The starting design is an antibody Fv directed at an anti-sigma factor antagonist from Leptospira. Its heavy chain (HC) and light chain (LC) are each numbered sequentially. All structures and binding outcomes here are computed estimates, and none has been measured.

Target: MKIIVNESDLTYEGLSDFHRKITELIDKTEIDLLLDFHKISMTLDSSTIGELMKFHSLMKAKHLTLRLINVNKLTRTVFRLNKLDSILAFEDSIPS

Starting design: VH: QVQLVQSGPEVKKPGASVKVSCKASGYTFTDYSISWVRQAPGQGLEWLGWISPSDGGTNYAQKFQGRVTMTTDTSTSTASMELRSLRSDDTAVYYCARSFIIFIPGLRFFFSEPFDPWGQGTLVTVSS VL: DIQMTQSPVSLSASVGDRVTITCRASQSIISNLNWYQQKPGRAPKLLIYYASALHTGGPSRFSGRGSETEFSLTISSLQPEDFATYYCQQISSASITFGQGTKLEIK

In silico complex, binder last:
């Protein structure tokens, strides 16, 4: 299941709705969830990273994987330097 | 099966110290933090702090700064909490709980999973 | 610190009743809210996490709702084993806090 992330989802005002939207999908899904960040040019902030960690935990509880694609290089570098890349799965490929 | 087993009850006088231990089994001890929570008789839950066994990092509730020390022994998968300068209002059941916590102050980043499981609790009685 | 306020402090209900307990945060915690059930003489037990996710093996009669500052726990049809004290917990900040608890008693 592929979801395109919009910048409005990641604002202070939008983040609670984004949480609700994704957790409802996680509750119902029987397959891996793919979040596509191709529309996001800025570095992800701490609140967004915290949400991704929650989605990861929820998917793992169902024995499914949260997959992240098209995350910009700066964000991935910040994750690597803080050892968060061992928890969240970043991918370089663009699935159809 | 993931399990936390705590040391037995303690009776102390005011001004003394107490050390409560929490032995973990059924998971990789260094992958998770241990949080400590207390409950005075008839009262609610009060968080004291957590410790990360992987690097020994601690975070204490402000109320307990200077009075509490949390440690771990990775060779025995045991966490310990020491509370010093005891007062009668420190009488409580003290719980350990497993928590997955990531705290990076330089990034203003905090993430926690819920506390699961909890130890059985240790009654500490402080009486003059 | 983020203050968590539960209401009611206690309530009485009968087996089969629908029960709702609320929890309010002093600032937005998004959905970083957990619910624990505690029976007398026992450790707390995880029930709901991240506002709405039921802990594995938990009874489906329990549900959680809410976001930002207002949250609720609902029991759709109360069972004898559900008489307990319920606590909410925020995990939004490194200074973790609990609500004061809601005691659910037999009417």
């Amino acid at each position: 299941m592929k979801i395109i992330v919009n910048e409005s989802d990641l604002t202070y005002e939008g983040l609670s709705d984004f949480h609700r939207k994704i957790t409802e999908l996680i509750d119902k899904t029987e397959i891996d969830l793919l979040l596509d960040f191709h529309k996001i040019s800025m570095t992800l902030d701490s609140s967004t990273i915290g949400e991704l960690m929650k989605f990861h935990s929820l998917m793992k509880a169902k024995h499914l994987t949260l997959r992240l694609i098209n995350v910009n290089k700066l964000t991935r570098t910040v994750f690597r330097l803080n050892k968060l890349d061992s928890i969240l799965a970043f991918e370089d490929s663009i699935p159809s | 099966q993931v399990q936390l087993v705590q040391s037995g009850p303690e009776v102390k006088k005011p001004g003394a110290s107490v050390k409560v231990s929490c032995k973990a089994s059924g998971y990789t001890f260094t992958d998770y933090s241990i949080s400590w929570v207390r409950q005075a008789p008839g009262q609610g839950l009060e968080w004291l702090g957590w410790i990360s066994p992987s690097d020994g990092g601690t975070n204490y509730a402000q109320k307990f700064q200077g009075r509490v020390t949390m440690t771990t022994d990775t060779s025995t998968s045991t966490a310990s909490m020491e509370l010093r300068s005891l007062r009668s209002d420190d009488t409580a059941v003290y719980y350990c709980a497993r928590s997955f916590i990531i705290f990076i102050p330089g990034l203003r980043f905090f993430f926690s999973e819920p506390f699961d499981p909890w130890g059985q609790g240790t009654l500490v009685t402080v009486s003059s | 610190d983020i203050q968590m306020t539960q209401s009611p402090v206690s309530l009485s209900a009968s087996v089969g009743d629908r029960v709702t307990i609320t929890c309010r945060a002093s600032q937005s915690i998004i959905s970083n809210l957990n619910w624990y059930q505690q029976k007398p003489g026992r450790a707390p037990k995880l029930l709901i996490y991240y506002a709405s996710a039921l802990h594995t093996g938990g009874p489906s009669r329990f549900s959680g709702r809410g976001s930002e500052t207002e949250f609720s726990l609902t029991i759709s049809s109360l069972q004898p084993e559900d008489f307990a004290t319920y606590y909410c917990q925020q995990i939004s900040s490194a200074s973790i806090t609990f609500g004061q608890g809601t005691k659910l008693e037999i009417k």

The Fv sits on a largely helical surface. CDR-H3 lays hydrophobic side chains over target Ser46 to Lys54, Asn82 and Leu84, and hydrogen bonds to Ser57. The LC meets target Ser16, His19, Lys54 and Leu58.

## Variant 1

HC F111M, LC Y49D and LC Y50A come together. HC Phe111 rests on target Met53 and Lys54, both LC tyrosines touch Leu58, and LC Tyr50 also reaches Lys54. The prediction is a large loss for binding. No reliable pose emerges, plausibly because three aromatic rings disappear and a charge arrives beside a leucine.

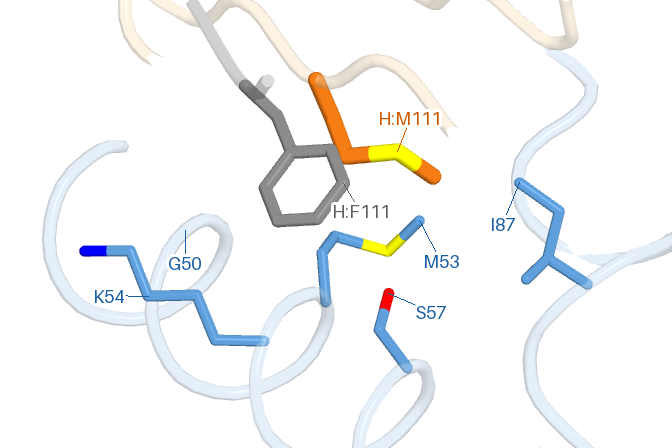
HC F111M near target Met53 and Lys54, with the old side chain gray, the new one orange and target residues blue. Only one of the repeated predictions is pictured each time, with dashes for its possible hydrogen bonds; the text follows the consensus of the predictions, so the two can differ.

## Variant 2

LC Y49F removes the hydroxyl from a framework tyrosine lying against target Leu58. All told, this variant is predicted to bind no differently, so the working design, the best so far, stays unchanged. LC Phe49 keeps the contact, suggesting that the hydroxyl is dispensable, although elsewhere HC Leu107 slips off target Asn82.

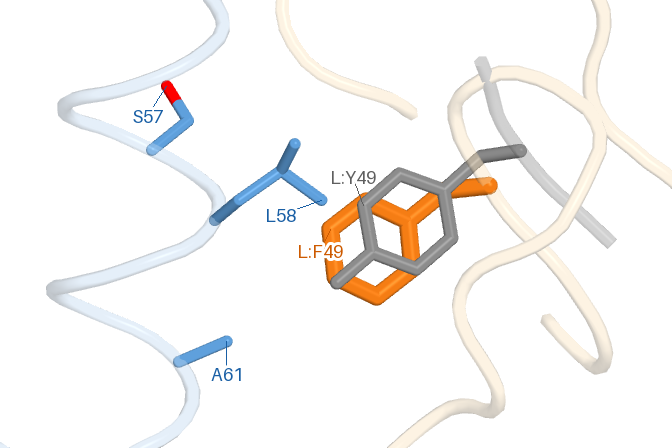
LC Y49F beside target Ser57, Leu58 and Ala61.

## Variant 3

HC R108G strips a CDR-H3 side chain that only grazes target Ser46. Computationally, it binds comparably to the working design and is not kept. The glycine grazes Ser46 too, while LC Asn32 loses its packing against target Lys54. The arginine apparently contributes little.

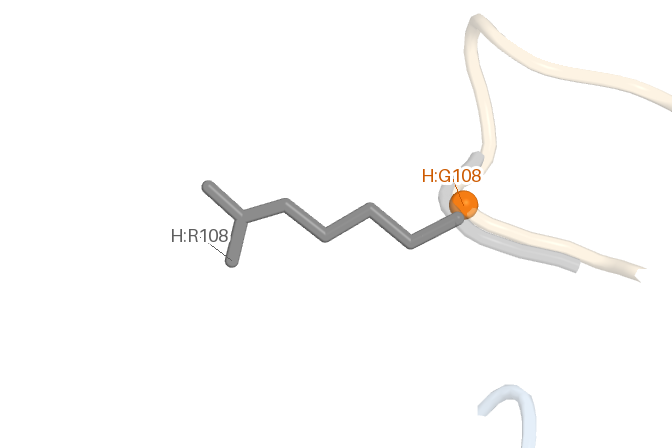
HC R108G, with no target residue close enough to draw.

## Variant 4

HC F111G, HC E113L and LC Y50Q replace the two rings at target Lys54 and a glutamate that hydrogen bonds to target Ser57. Predicted affinity declines steeply. The complex cannot be modelled with confidence. Glycine offers no side chain and leucine cannot make that hydrogen bond, but the individual costs are inseparable.

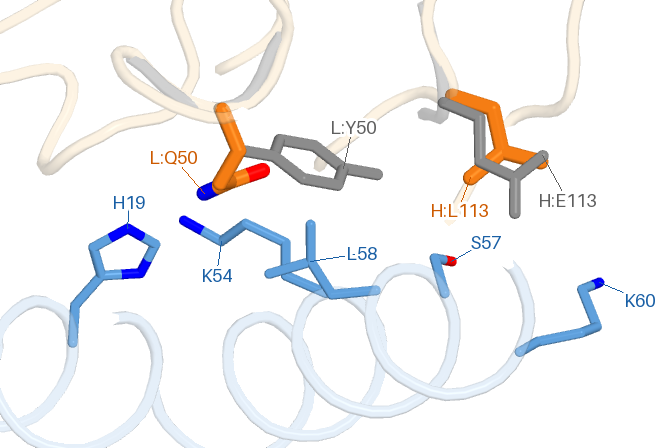
LC Y50Q and HC E113L, overlaid on the earlier pose near target Lys54, Ser57 and Leu58.

## Variant 5

HC F111D and LC Y50W alter the same two rings, while LC A53I enlarges a residue that brushes target Leu58. This amounts to a heavy loss in modelled binding. No dependable pose results. Burying aspartate against target Met53 could be costly, and the larger LC residues may crowd Leu58.

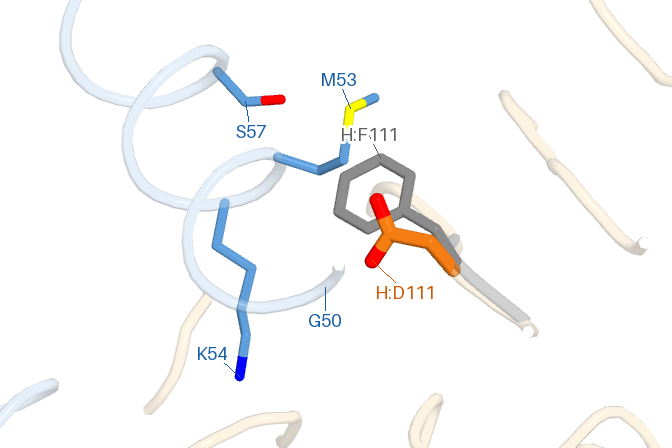
HC F111D, overlaid on the earlier pose near target Met53 and Lys54.

## Variant 6

HC F100Y, L107T and F111I all fall in CDR-H3. HC Phe100 skims target Met53 and Ile87, HC Leu107 leans on Asn82, and HC Phe111 covers Met53 and Lys54. The variant is expected to bind far more weakly. Its placement is uncertain; one possibility is that branched isoleucine cannot reproduce a flat ring's fit.

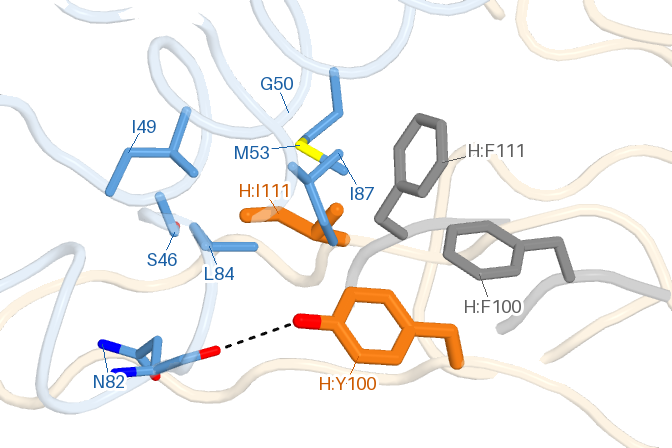
HC F111I and F100Y near target Met53, Leu84 and Ile87.

## Variant 7

HC F109Q, F111Y and E113S change the residues touching target Ser46, Ile49 and Gly50, then Met53 and Lys54, then Ser57, respectively. In the model, the variant compares very unfavorably with the working design. It finds no convincing pose. Added polarity may suit the nonpolar patch poorly, and serine may fall short of Ser57.

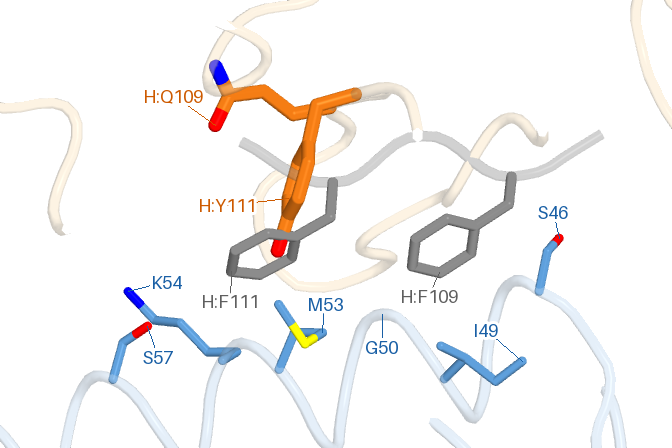
HC F111Y and F109Q near target Ile49, Gly50 and Met53.

## Variant 8

HC L107A shortens the leucine resting on target Asn82. Predicted affinity shows no real departure from the working design, which stands. Alanine only brushes target Ser46 and Asn82, so the leucine's packing seems to be worth little.

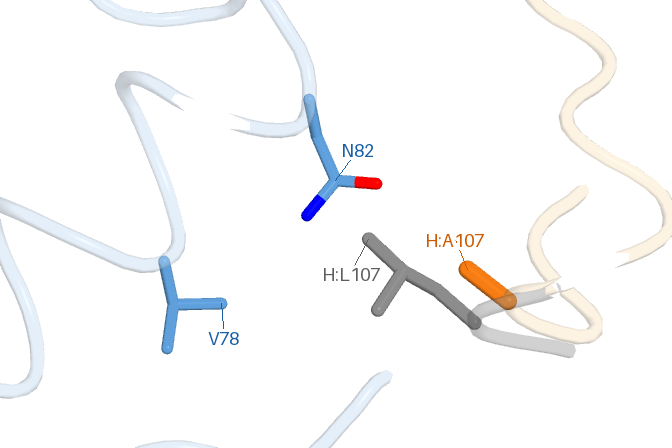
HC L107A near target Val78 and Asn82.

## Variant 9

HC S54G changes a CDR-H2 serine with no persistent target contact. It is a non-event for predicted binding and is left behind. Glycine also stays clear of the target, which probably explains the result, although LC Asn32 again loses its packing against target Lys54.

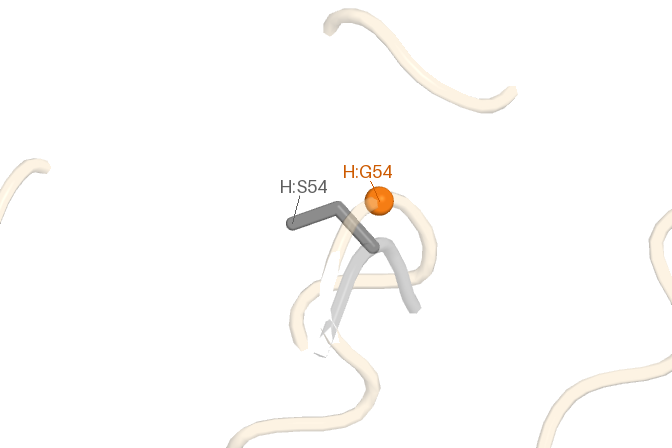
HC S54G, with no target residue within drawing range.

## Variant 10

LC Y50V alone replaces the CDR-L2 ring lying across target Lys54 and Leu58. The variant is predicted to bind much more weakly. No trustworthy pose remains, and this time one replacement is responsible. Valine is probably too short to cover both the leucine and the lysine's hydrocarbon stem.

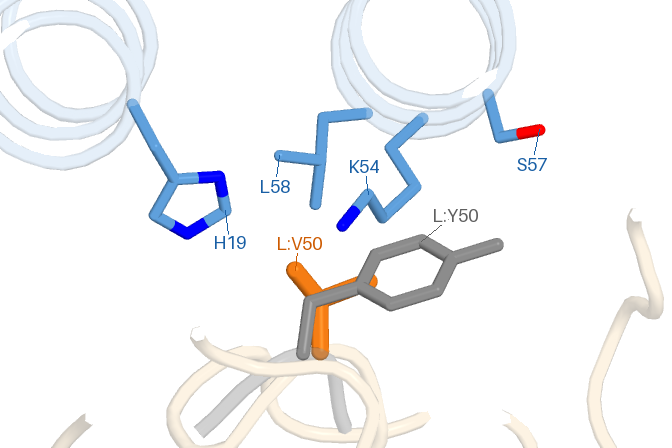
LC Y50V near target Lys54 and Leu58.

## Variant 11

HC I102G removes the CDR-H3 side chain that sits against target Leu84. Computed binding falls far below that of the working design. The pose becomes unreliable, perhaps because glycine both uncovers a hydrophobic spot and loosens the loop.

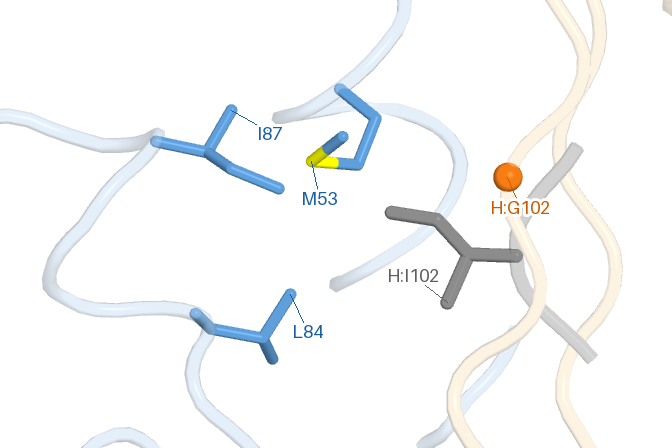
HC I102G near target Met53, Leu84 and Ile87.

## Variant 12

HC I104N puts an amide in place of an isoleucine pressed against target Asn82. Predicted affinity improves, and this becomes the working design. HC Asn104 touches target Leu81 and Asn82 only lightly, but HC Leu107 gains Leu81, and HC Phe109 trades Gly50 for Asn82 and Leu84. The benefit may come from the loop settling differently around a polar target residue.

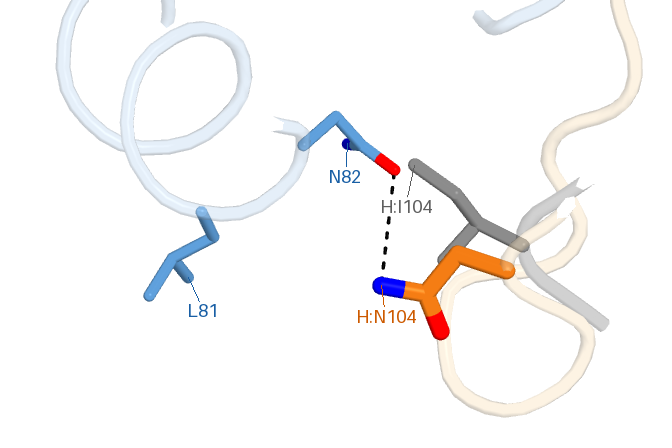
HC I104N beside target Leu81 and Asn82.

## Variant 13

LC N32Q lengthens, by one carbon, a CDR-L1 residue that hydrogen bonds to target Lys54. The result is a severe loss for predicted binding. No credible pose is found. Since the amide chemistry is unchanged, its exact reach probably matters.

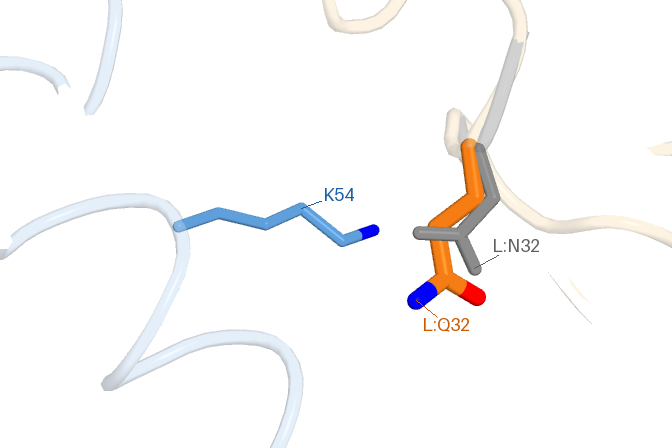
LC N32Q, overlaid on the earlier pose beside target Lys54.

## Variant 14

LC I30R replaces a CDR-L1 isoleucine in faint contact with target Leu15, Ser16, Ser47, Glu51 and Lys54. This variant is expected to bind more strongly, and it is carried forward with HC I104N. The arginine packs against target Tyr12 and Leu15, its length apparently reaching surface that isoleucine leaves unused.

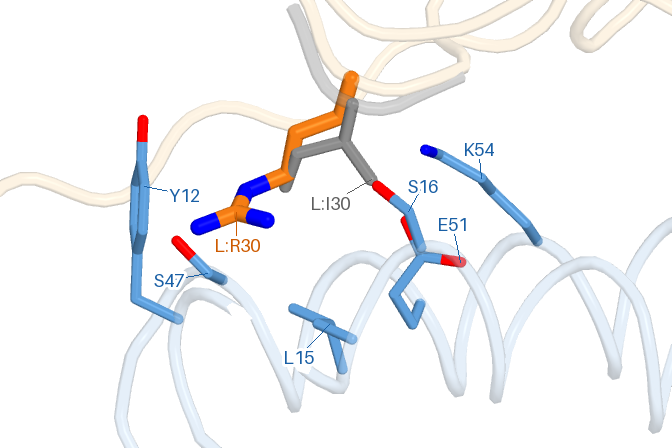
LC I30R among target Tyr12, Leu15, Ser47 and Glu51.

## Variant 15

HC Y32W enlarges a CDR-H1 residue that grazes target Lys60, while HC F111W and LC Y50L change the rings at target Met53, Lys54 and Leu58. Computationally, the variant fares far worse than the working design. It has no well-defined pose, and disturbing both rings around Lys54 is a plausible cause.

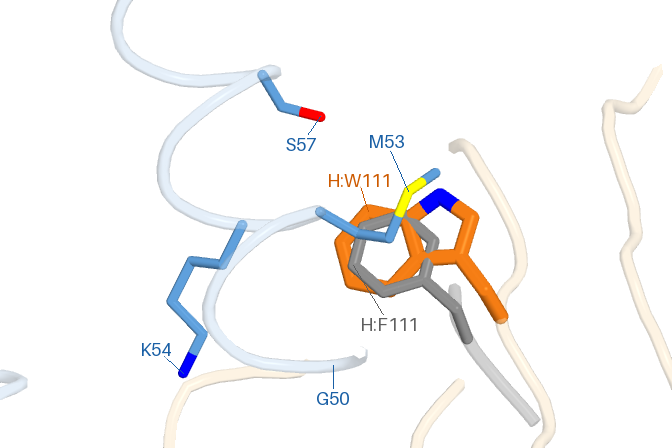
HC F111W near target Met53, Lys54 and Ser57.

## Variant 16

HC F100M, I102W and F111W reshape CDR-H3. In the working design, HC Phe100 lies against target Ile87, HC Ile102 lightly touches Met53, Asn82, Leu84 and Ile87, and HC Phe111 covers Met53 and Lys54. Predicted affinity drops sharply.

HC Trp102 packs against target Met53, Leu84 and Ile87 and hydrogen bonds to the Asn82 backbone. However, HC Met100 only skims Ile87, HC Trp111 exchanges Lys54 for Gly50, and HC Leu107 leaves Leu81. HC Glu113 also loses its packing on Ser57 and its salt bridge to Lys60. The bulky rings may gain local contacts by displacing the rest of the loop.

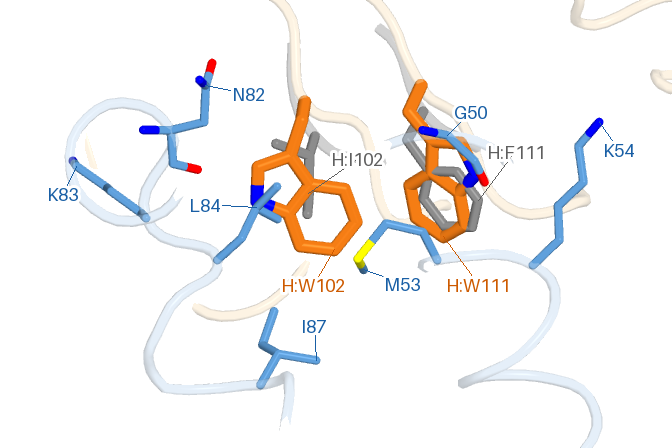
HC I102W and F111W near target Met53, Asn82, Leu84 and Ile87.

## Variant 17

HC F109L, LC S31T and LC S52L come together. HC Phe109 contacts target Ser46, Ile49, Asn82 and Leu84. LC Ser31 rests on His19 and hydrogen bonds to it and Lys54, while LC Ser52 has no lasting contact. The combination is a gain for predicted binding, and all three replacements are kept.

HC Leu109 retains only target Ile49, LC Thr31 adds a hydrogen bond to Glu51, and LC Leu52 packs against His19, Arg20 and Thr23. New hydrogen bonds join HC Asn104 to Asn82, the HC Arg108 backbone to Ser46, and the LC Tyr50 backbone to His19. Packing is lost between HC Phe100 and Ile87, HC Leu107 and Leu81, and LC Arg30 and Leu15. Broader coverage of the His19 helix may outweigh those losses, though no single replacement can take the credit.

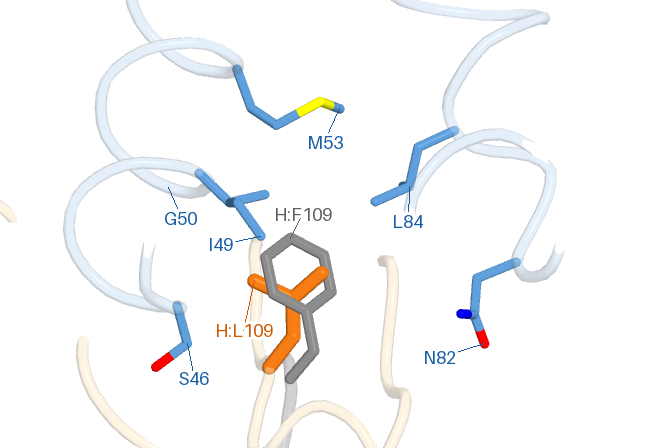
HC F109L near target Ser46, Ile49, Asn82 and Leu84.

## The final design

The best design overall is variant 17: VH: QVQLVQSGPEVKKPGASVKVSCKASGYTFTDYSISWVRQAPGQGLEWLGWISPSDGGTNYAQKFQGRVTMTTDTSTSTASMELRSLRSDDTAVYYCARSFIIFNPGLRLFFSEPFDPWGQGTLVTVSS VL: DIQMTQSPVSLSASVGDRVTITCRASQSIRTNLNWYQQKPGRAPKLLIYYALALHTGGPSRFSGRGSETEFSLTISSLQPEDFATYYCQQISSASITFGQGTKLEIK

It carries HC I104N and F109L with LC I30R, S31T and S52L, and is predicted to bind far better than the start. In its confidently modelled interface, LC Arg30 hydrogen bonds to target Ser47.

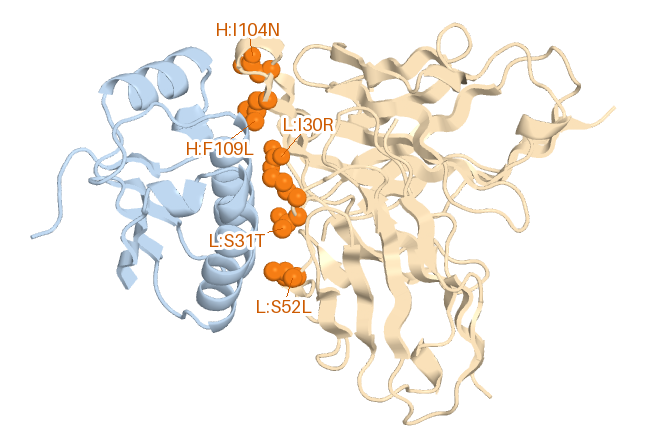
The final complex, with the target pale blue, the binder pale orange and side chains differing from the start as orange spheres.

## What the target wants

The predictions favor a closely fitted center around target Met53, Lys54 and Leu58, with tyrosine at LC 50, a short amide at LC 32 and phenylalanine at HC 111. Every variant changing HC Phe111 fares much worse, although none changes it alone. They also favor keeping isoleucine at HC 102 near target Leu84, with weaker evidence for HC Glu113 facing Ser57 and Lys60. LC 49 accepts tyrosine or phenylalanine, while HC 54, 107 and 108 tolerate trimming.

Around that center, the models prefer a polar amide at HC 104 beside target Asn82 and a long arginine at LC 30. As a set, they also favor leucine at HC 109 against Ile49, with threonine at LC 31 and leucine at LC 52 against the His19 helix. They argue against shrinking LC Tyr50 or HC Ile102, lengthening LC Asn32, or crowding CDR-H3 with tryptophans.